# Mutating an antibody Fv against a DUF721 protein

The target is a bacterial DUF721 domain-containing protein.

Target sequence: MKRTDPKSVNQIIDEYLSHEGLTTTVDEQRAAYLWPEVVGHVINRYTTRRYVDKGVLHVYISSAPLKQELSFCRERLTADINAAIGRPVLTGIVIH

Starting Fv, numbered sequentially along each chain: VH: QVQLQESGGGLVNLGGSMTLSCVASGFTSSNELFSWVRQTPEKTLELVAAIILHWDIKYYPDTLKGRVTISRDNAKKTLYLQMSSLNFEDTALYYCARDNEESGALHYWGQGTTVTVSS VL: DIELTQSPPSLPVSLGDQVSISCRSSQSLVDSNGDTLLHWYLQKPGQSPKLVIYKASNRASGVPDRFSGSGSGTDFTLKISRVAAEDLGLYFCSQDFVFNSTFGSGTKLEIK

A model of the two together, with the target as the first chain:
């Protein structure tokens, strides 16, 4: 027999979708938000824009020498941000 | 209180090598920028090397690349500058300097150590 | 690299004079936060450089209010309204808009 209690079924569906959707969105926003804390004030001084898209953090660096050096640090940066969140939110970082 | 003290200067031969030291109090999180800046006899200031200690990100001017190395020993709270293939243009007063977050500028400077290159 | 053109190279003065020192950058020094990453240092004889003005117009701690900085973009001025004996020395502008800081050539403030 089909369950006919739409409140209970809808609550389960809403809770599932809410946890999956909100957790992912919050985690991605936190990843971008935590950038200054993870990299420190020097690197953040030269960061002009940052956002997350599909698990990838995009950052824009105004200093060409620093951009080049940060490109060698992408794996460490990814790991440090994920550690600060406590979950593997980021799959990578693109330095623009 | 932040204090920086350079040492290791002196008279060196043309073509020789040297290592300068900078002992820094407050050598902690290492997110600050440390720089070696030299002042020529003409009083010109030049960046020689910089490091963001936490990330081990190092910068050298193109004119010095290949013969200058900045490094650290966190246990001794000491920053090093190694220079090789010294020439007369390397004669200068060498400063260790550190930024602070509020200003974003090199706010803390040591008293400097003098290097004189002679033949 | 960002070039800083500083003028004049020498400023002979009498105590009490008002003076201005100019620094011109080869490009804008305004970052994405609206901060202007140009700074001024004073080096007194026998001493290391000391920060006087940071981010174009902010006085460093302990700097008298007779010092003021102005400018935005590429043209900057340090003004001293009443030169005191303790203000004499060598002044440098500097930028850290890019990672490799550069310095102006200096202005020597000295008694006539």

Every structure and binding outcome here is computed rather than measured.

## Trial 1: heavy-chain L33Q, light-chain F97L/F99N

Heavy-chain L33 rests on target V42. Light-chain F97 grazes target Y46 and S62, and light-chain F99 makes a backbone hydrogen bond to target S63. Would this variant outbind its parent sequence, the starting Fv?

Result: Probably not; it is predicted to fall short. Q33 keeps its contact and L97 stays peripheral, but N99 loses the bond, a possible cause.

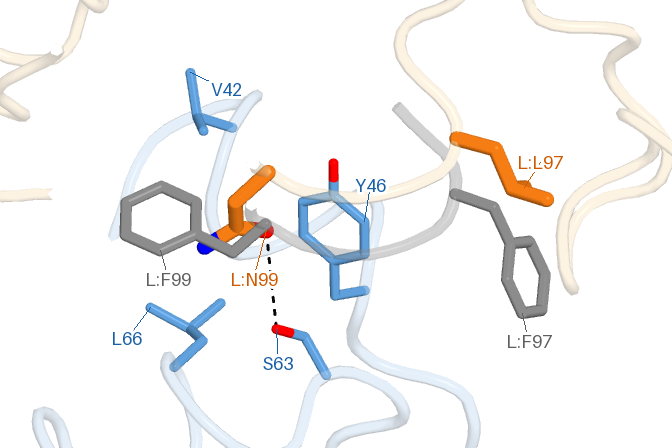
Light-chain F97L/F99N near target Y46 and S63, with old side chains gray, new ones orange and target residues blue. Throughout, dashed lines are the polar contacts of just the one model drawn; the description keeps to bonds found in a majority of the models.

## Trial 2: light-chain D31Y/D96S/F97L

Light-chain D96 forms a salt bridge with target R45 and a backbone bond to target Y46; light-chain D31 and F97 only brush the target. Does binding improve?

Result: No, it is predicted to worsen. Y31 bonds to the target backbone at N44, R45 and T47, but losing the salt bridge and two backbone bonds elsewhere may outweigh that.

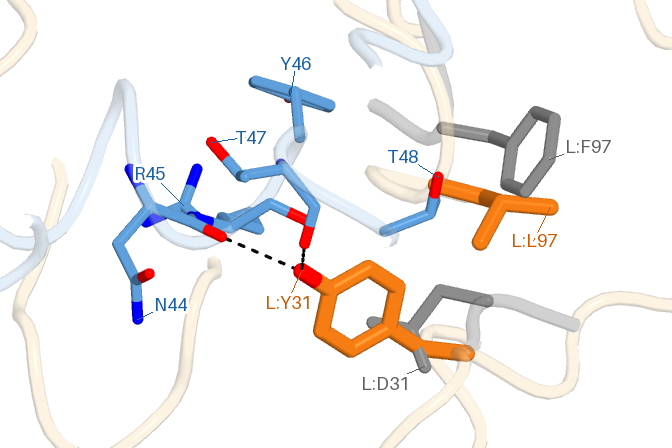
Light-chain D31Y/F97L beside target N44 through T48.

## Trial 3: heavy-chain G104E, light-chain D96T

Both residues engage target R45, G104 through its backbone and D96 through its charge. What verdict describes the predicted effect?

Result: Improvement. E104 lies against R45 and takes over the salt bridge, while T96 keeps the backbone bond to target Y46. The acid may be better placed here, though neither mutation is tested alone. Both enter the parent sequence.

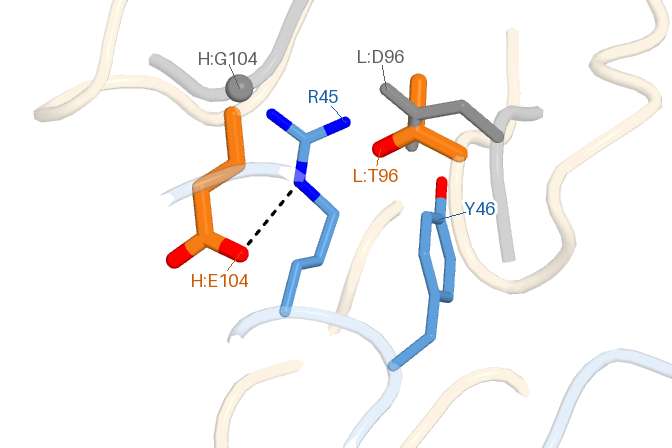
Heavy-chain G104E and light-chain D96T with target R45 and Y46.

## Trial 4: heavy-chain I52L/E104R, light-chain D31I

Heavy-chain I52 sits against target V42. Heavy-chain E104 pairs with target R45, which light-chain D31 skims. Is the binder improved?

Result: It appears not; predicted binding worsens sharply. L52 adds contact with target I43 and I31 stays marginal, but R104 puts a positive charge beside R45, probably repelling it.

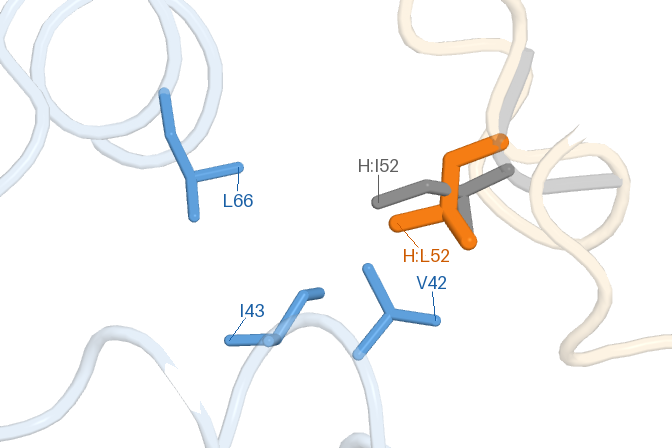
Heavy-chain I52L near target V42, I43 and L66.

## Trial 5: heavy-chain N100T, light-chain V98S

Heavy-chain N100 grazes target H41, and the backbone of light-chain V98 bonds to target Y46. Is this variant worse than the parent sequence?

Result: No, it is predicted to be equivalent. Both contacts persist, plausibly because neither depends much on the side chain. The parent sequence stays unchanged.

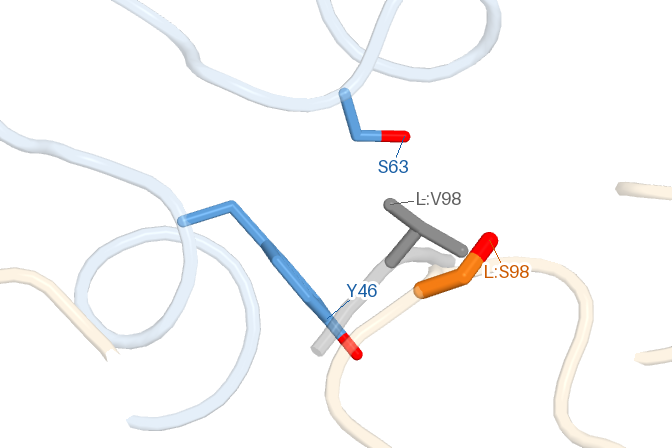
Light-chain V98S near target Y46 and S63.

## Trial 6: light-chain F97D/V98L/F99I

F97 is peripheral, V98 bonds to target Y46, and F99 engages target S63 and L66. What happens to binding?

Result: It is expected to go down. L98 gains hydrophobic contacts, but I99 loses both partners and heavy-chain D99 loses its salt bridge to target R45, perhaps costing more.

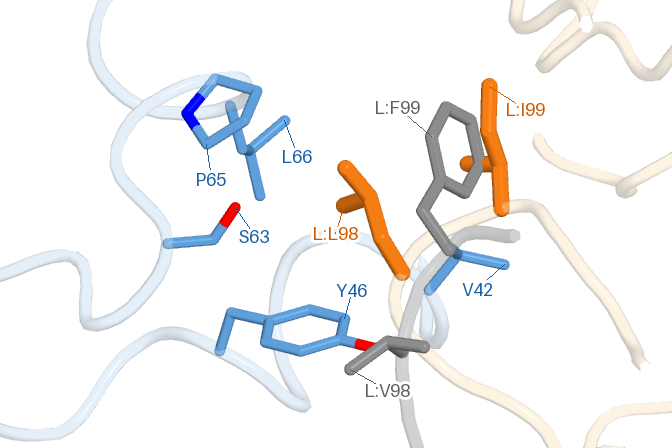
Light-chain V98L/F99I near target Y46, P65 and L66, with the old binder overlaid on the new pose.

## Trial 7: heavy-chain I52R/K58N, light-chain F97L

Heavy-chain I52 contacts target V42, while heavy-chain K58 and light-chain F97 hardly reach the target. If built, would this variant beat the parent sequence?

Result: Probably not; it is predicted to fall far short. No reliable binding arrangement emerges, so the new contacts are unknown. A charged arginine may be hard to fit against nonpolar V42.

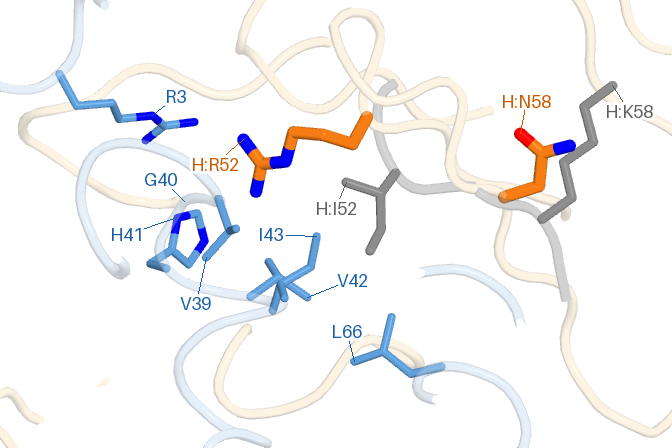
Heavy-chain I52R/K58N with target V42, I43 and L66.

## Trial 8: heavy-chain Y59P/D99T

Y59 leans on target P65, while D99 hydrogen-bonds to target H41 and pairs with target R45. Does the Fv bind better?

Result: No, modelled binding is much worse. P59 has no stable contact and T99 makes neither polar link, so either mutation could be responsible.

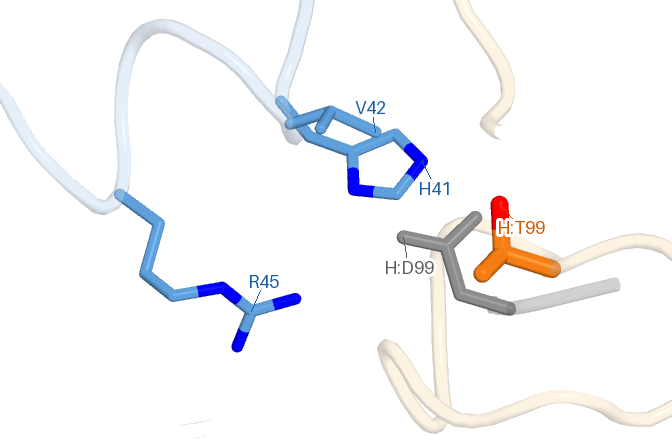
Heavy-chain D99T near target H41, V42 and R45.

## Trial 9: light-chain T96Y/F99V

T96 bonds to target Y46, and F99 meets target S63 and L66. What is predicted for binding?

Result: Decline, and a large one. V99 trades its partners for Y46. Y96 keeps its bond and presses on target R45, possibly displacing the heavy-chain D99 salt bridge, which disappears.

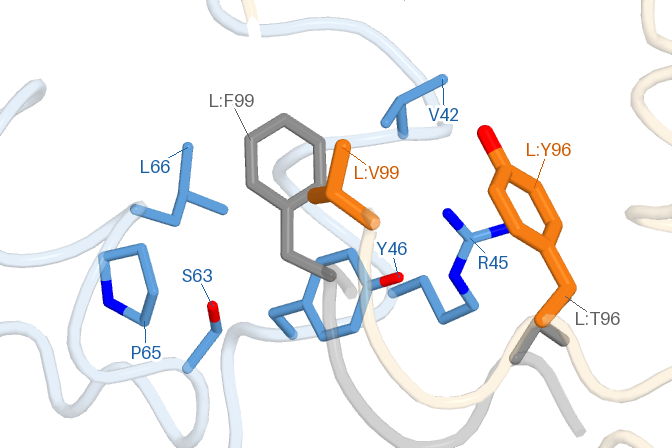
Light-chain T96Y/F99V near target R45, Y46 and L66.

## Trial 10: heavy-chain I57V, light-chain S32M/F99R

Heavy-chain I57 spans target L66, E69 and L70. Light-chain S32 touches target T48, and light-chain F99 meets target S63 and L66. Do these mutations help?

Result: Apparently not; computed binding drops steeply. M32 and R99 stay in contact, but V57 reaches only E69. Lost hydrophobic packing and a new charge beside L66 may both hurt.

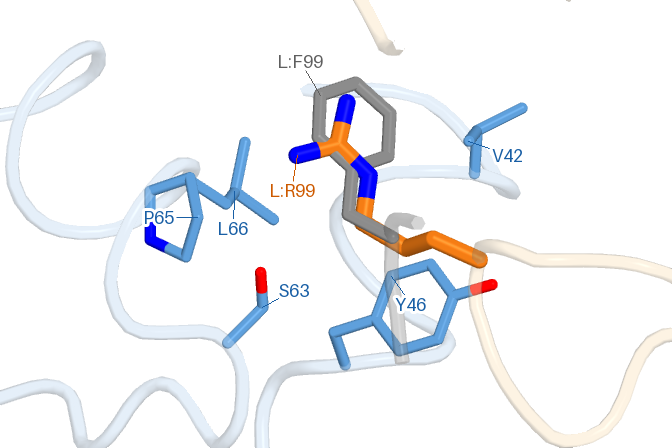
Light-chain F99R near target Y46, S63 and L66.

## Trial 11: heavy-chain I57P, light-chain V98F

Heavy-chain I57 lies along the target helix carrying L70, and light-chain V98 bonds to target Y46. Is this variant worse?

Result: Yes, far worse in the prediction. P57 gains target I43 but loses L70, and F98 gives up its bond to rest on target S62 and S63. Proline may distort its loop, since hydrogen bonds from heavy-chain H54 and W55 vanish or shift.

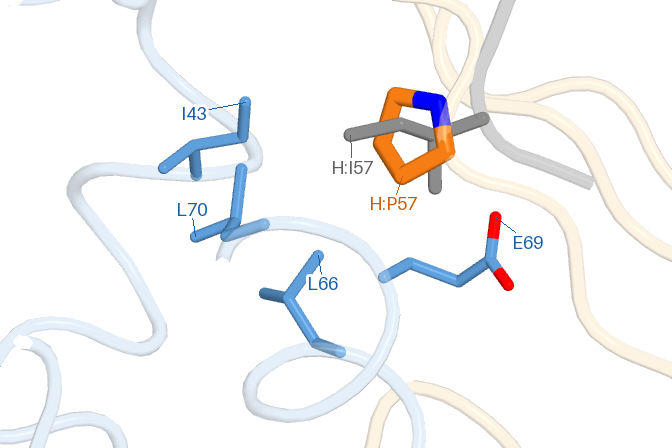
Heavy-chain I57P near target I43, L66, E69 and L70.

## Trial 12: heavy-chain L33Y/K58R, light-chain T96S

Heavy-chain L33 rests on target V42, heavy-chain K58 grazes target E69, and light-chain T96 bonds to target Y46. Which way does binding move?

Result: It is predicted to go down. All three contacts survive, so they do not explain the decline.

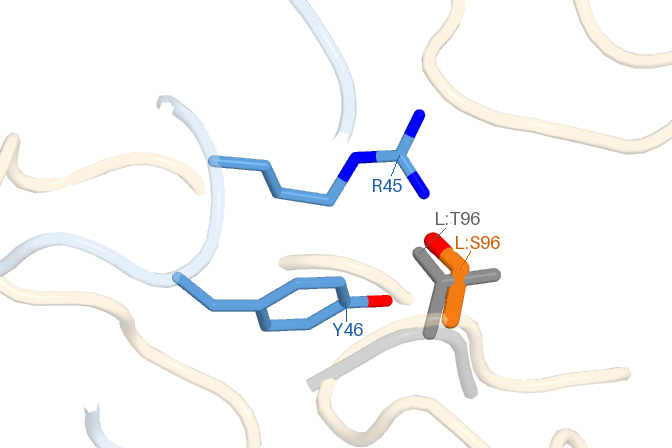
Light-chain T96S beside target R45 and Y46.

## Trial 13: heavy-chain I57L/E101W/E104R

I57 covers target L66, E69 and L70, E101 touches target H41, and E104 pairs with target R45. Would this variant outbind the parent sequence?

Result: Probably not; it is expected to trail badly. W101 adds contact with R45, but L57 loses both target leucines and R104 again faces a like charge, two plausible penalties.

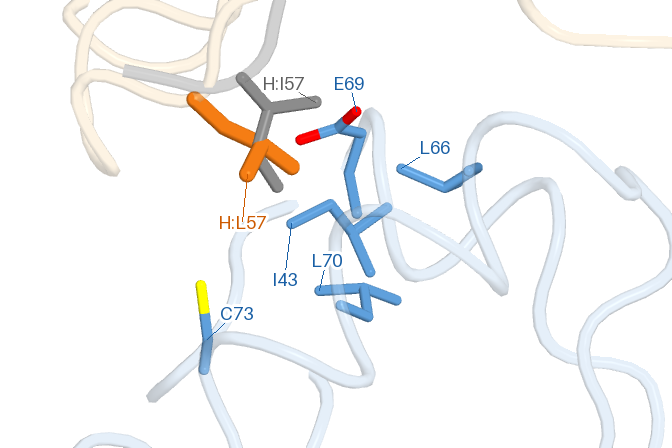
Heavy-chain I57L near target L66, E69 and L70.

## Trial 14: light-chain T96L/F97L

The T96 backbone bonds to target Y46, which F97 just brushes. Is binding stronger with these leucines?

Result: No, it is predicted to be weaker. Both contacts remain, but light-chain V98 and F99 lose their backbone bonds to the target, suggesting that the loop shifts.

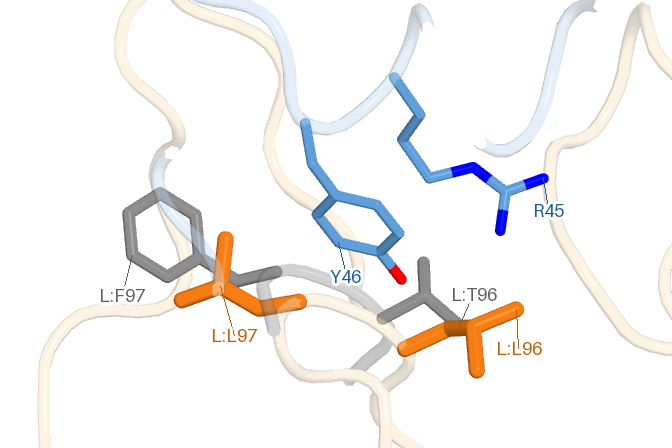
Light-chain T96L/F97L beside target R45 and Y46.

## Trial 15: heavy-chain N100T, light-chain N33H/V98S

Light-chain N33 has no stable target contact, heavy-chain N100 skims target H41, and light-chain V98 bonds to target Y46. Which word sums up the predicted effect?

Result: Improvement. H33 hydrogen-bonds to the backbone of target N44 and T47 and rests on target R45. Light-chain F99 trades its bond to target S63 for packing on Y46. The other two mutations are neutral together in trial 5, so the histidine probably supplies the gain. All three enter the parent sequence.

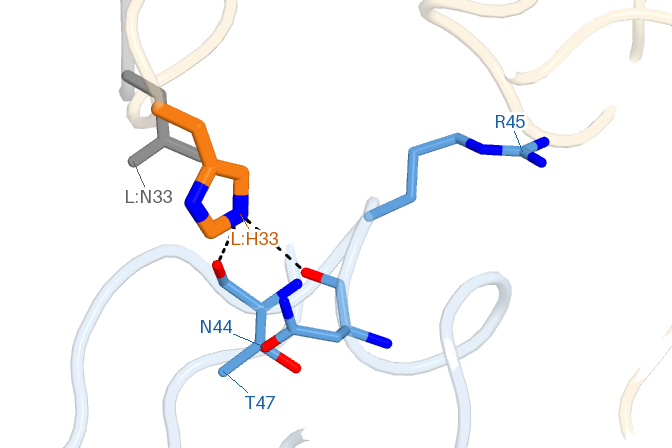
Light-chain N33H with target N44, R45 and T47.

## Trial 16: heavy-chain D99I, light-chain S32R

Heavy-chain D99 holds target H41 and R45, and light-chain S32 touches target T48. Is the binder improved?

Result: It appears not; predicted binding is far weaker. R32 still reaches T48, but nonpolar I99 can form neither the hydrogen bond nor the salt bridge, which probably contributes.

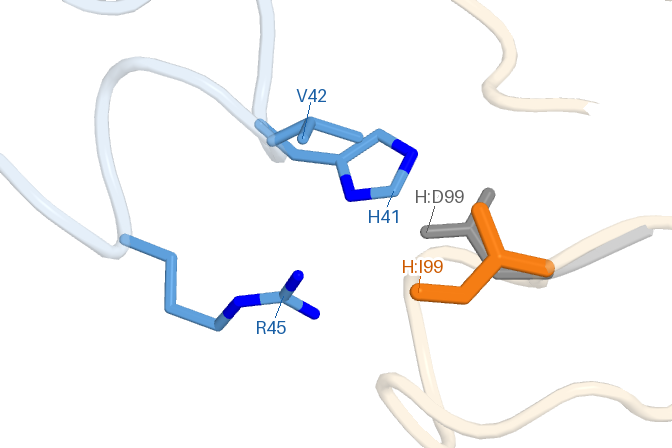
Heavy-chain D99I near target H41, V42 and R45.

## Trial 17: heavy-chain I52S/T100R

I52 sits against target V42, while T100 grazes target H41. Is this variant worse than the parent sequence?

Result: Yes, it is modelled as much worse. R100 stays marginal and small, polar S52 loses stable contact, so uncovering V42 is a plausible cause.

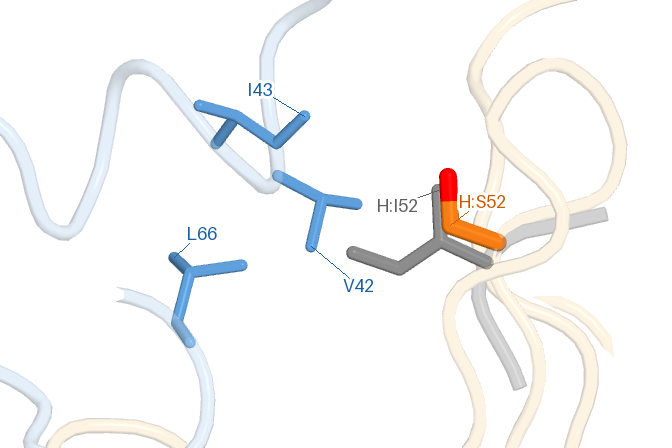
Heavy-chain I52S near target V42, I43 and L66.

## Trial 18: heavy-chain Y59E/D99R, light-chain F97G

Heavy-chain Y59 leans on target P65, heavy-chain D99 holds target H41 and R45, and light-chain F97 skims target Y46. What happens to binding?

Result: It is expected to stay put. E59 and G97 keep their contacts. R99 loses the salt bridge but reaches target V42 and bonds to Y46, while heavy-chain E32 and E104 bond to H41, perhaps compensating. The mutations are not kept.

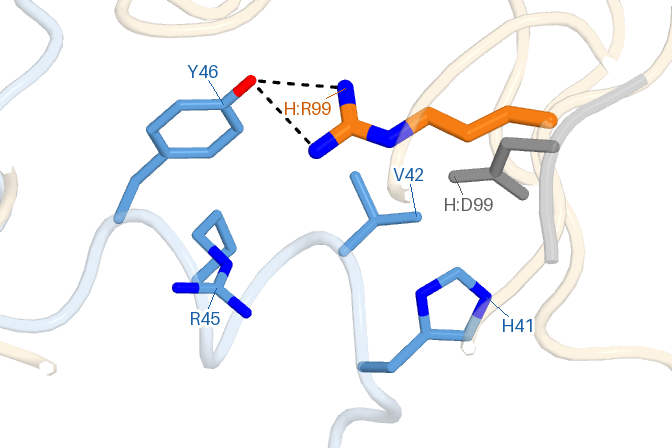
Heavy-chain D99R near target H41, V42, R45 and Y46.

## What this target wants from a binder

The best predicted design comes from trial 15 and carries heavy-chain N100T/G104E and light-chain N33H/D96T/V98S. It ranks above the start, with a confidently modelled interface.

Final sequence: VH: QVQLQESGGGLVNLGGSMTLSCVASGFTSSNELFSWVRQTPEKTLELVAAIILHWDIKYYPDTLKGRVTISRDNAKKTLYLQMSSLNFEDTALYYCARDTEESEALHYWGQGTTVTVSS VL: DIELTQSPPSLPVSLGDQVSISCRSSQSLVDSHGDTLLHWYLQKPGQSPKLVIYKASNRASGVPDRFSGSGSGTDFTLKISRVAAEDLGLYFCSQTFSFNSTFGSGTKLEIK

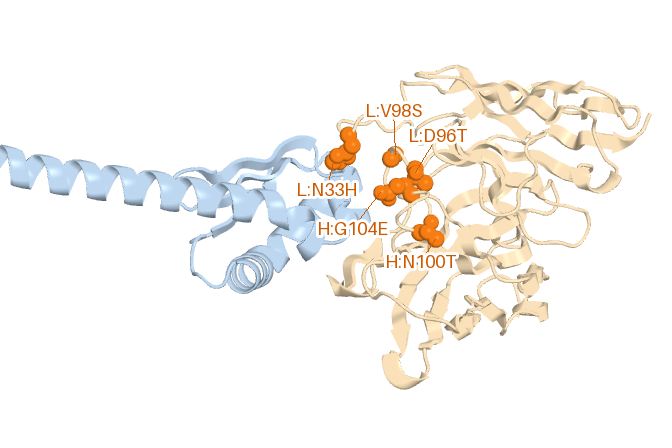
The final complex, with the target pale blue, the binder pale orange and mutated side chains as orange spheres.

The predictions favor acids around target R45, at heavy-chain 99 and 104, and a histidine at light-chain 33 to bond with the nearby target backbone. Light-chain 96 and 98 reach target Y46 through their backbones, where threonine and serine, respectively, serve well.

They also favor hydrophobic cover for the target's helices: heavy-chain L33 and I52 on target V42, heavy-chain I57 on target L66 and L70, and light-chain F99 on target Y46 and L66. Heavy-chain W55, never mutated, nestles among target V38, V39, I43, R76 and L77.

The predictions argue against arginine at heavy-chain 104 and against removing heavy-chain D99 without replacement contacts. Every variant replacing heavy-chain I52, heavy-chain I57 or light-chain F99 also fares worse, even with similar side chains, although accompanying mutations leave individual blame uncertain.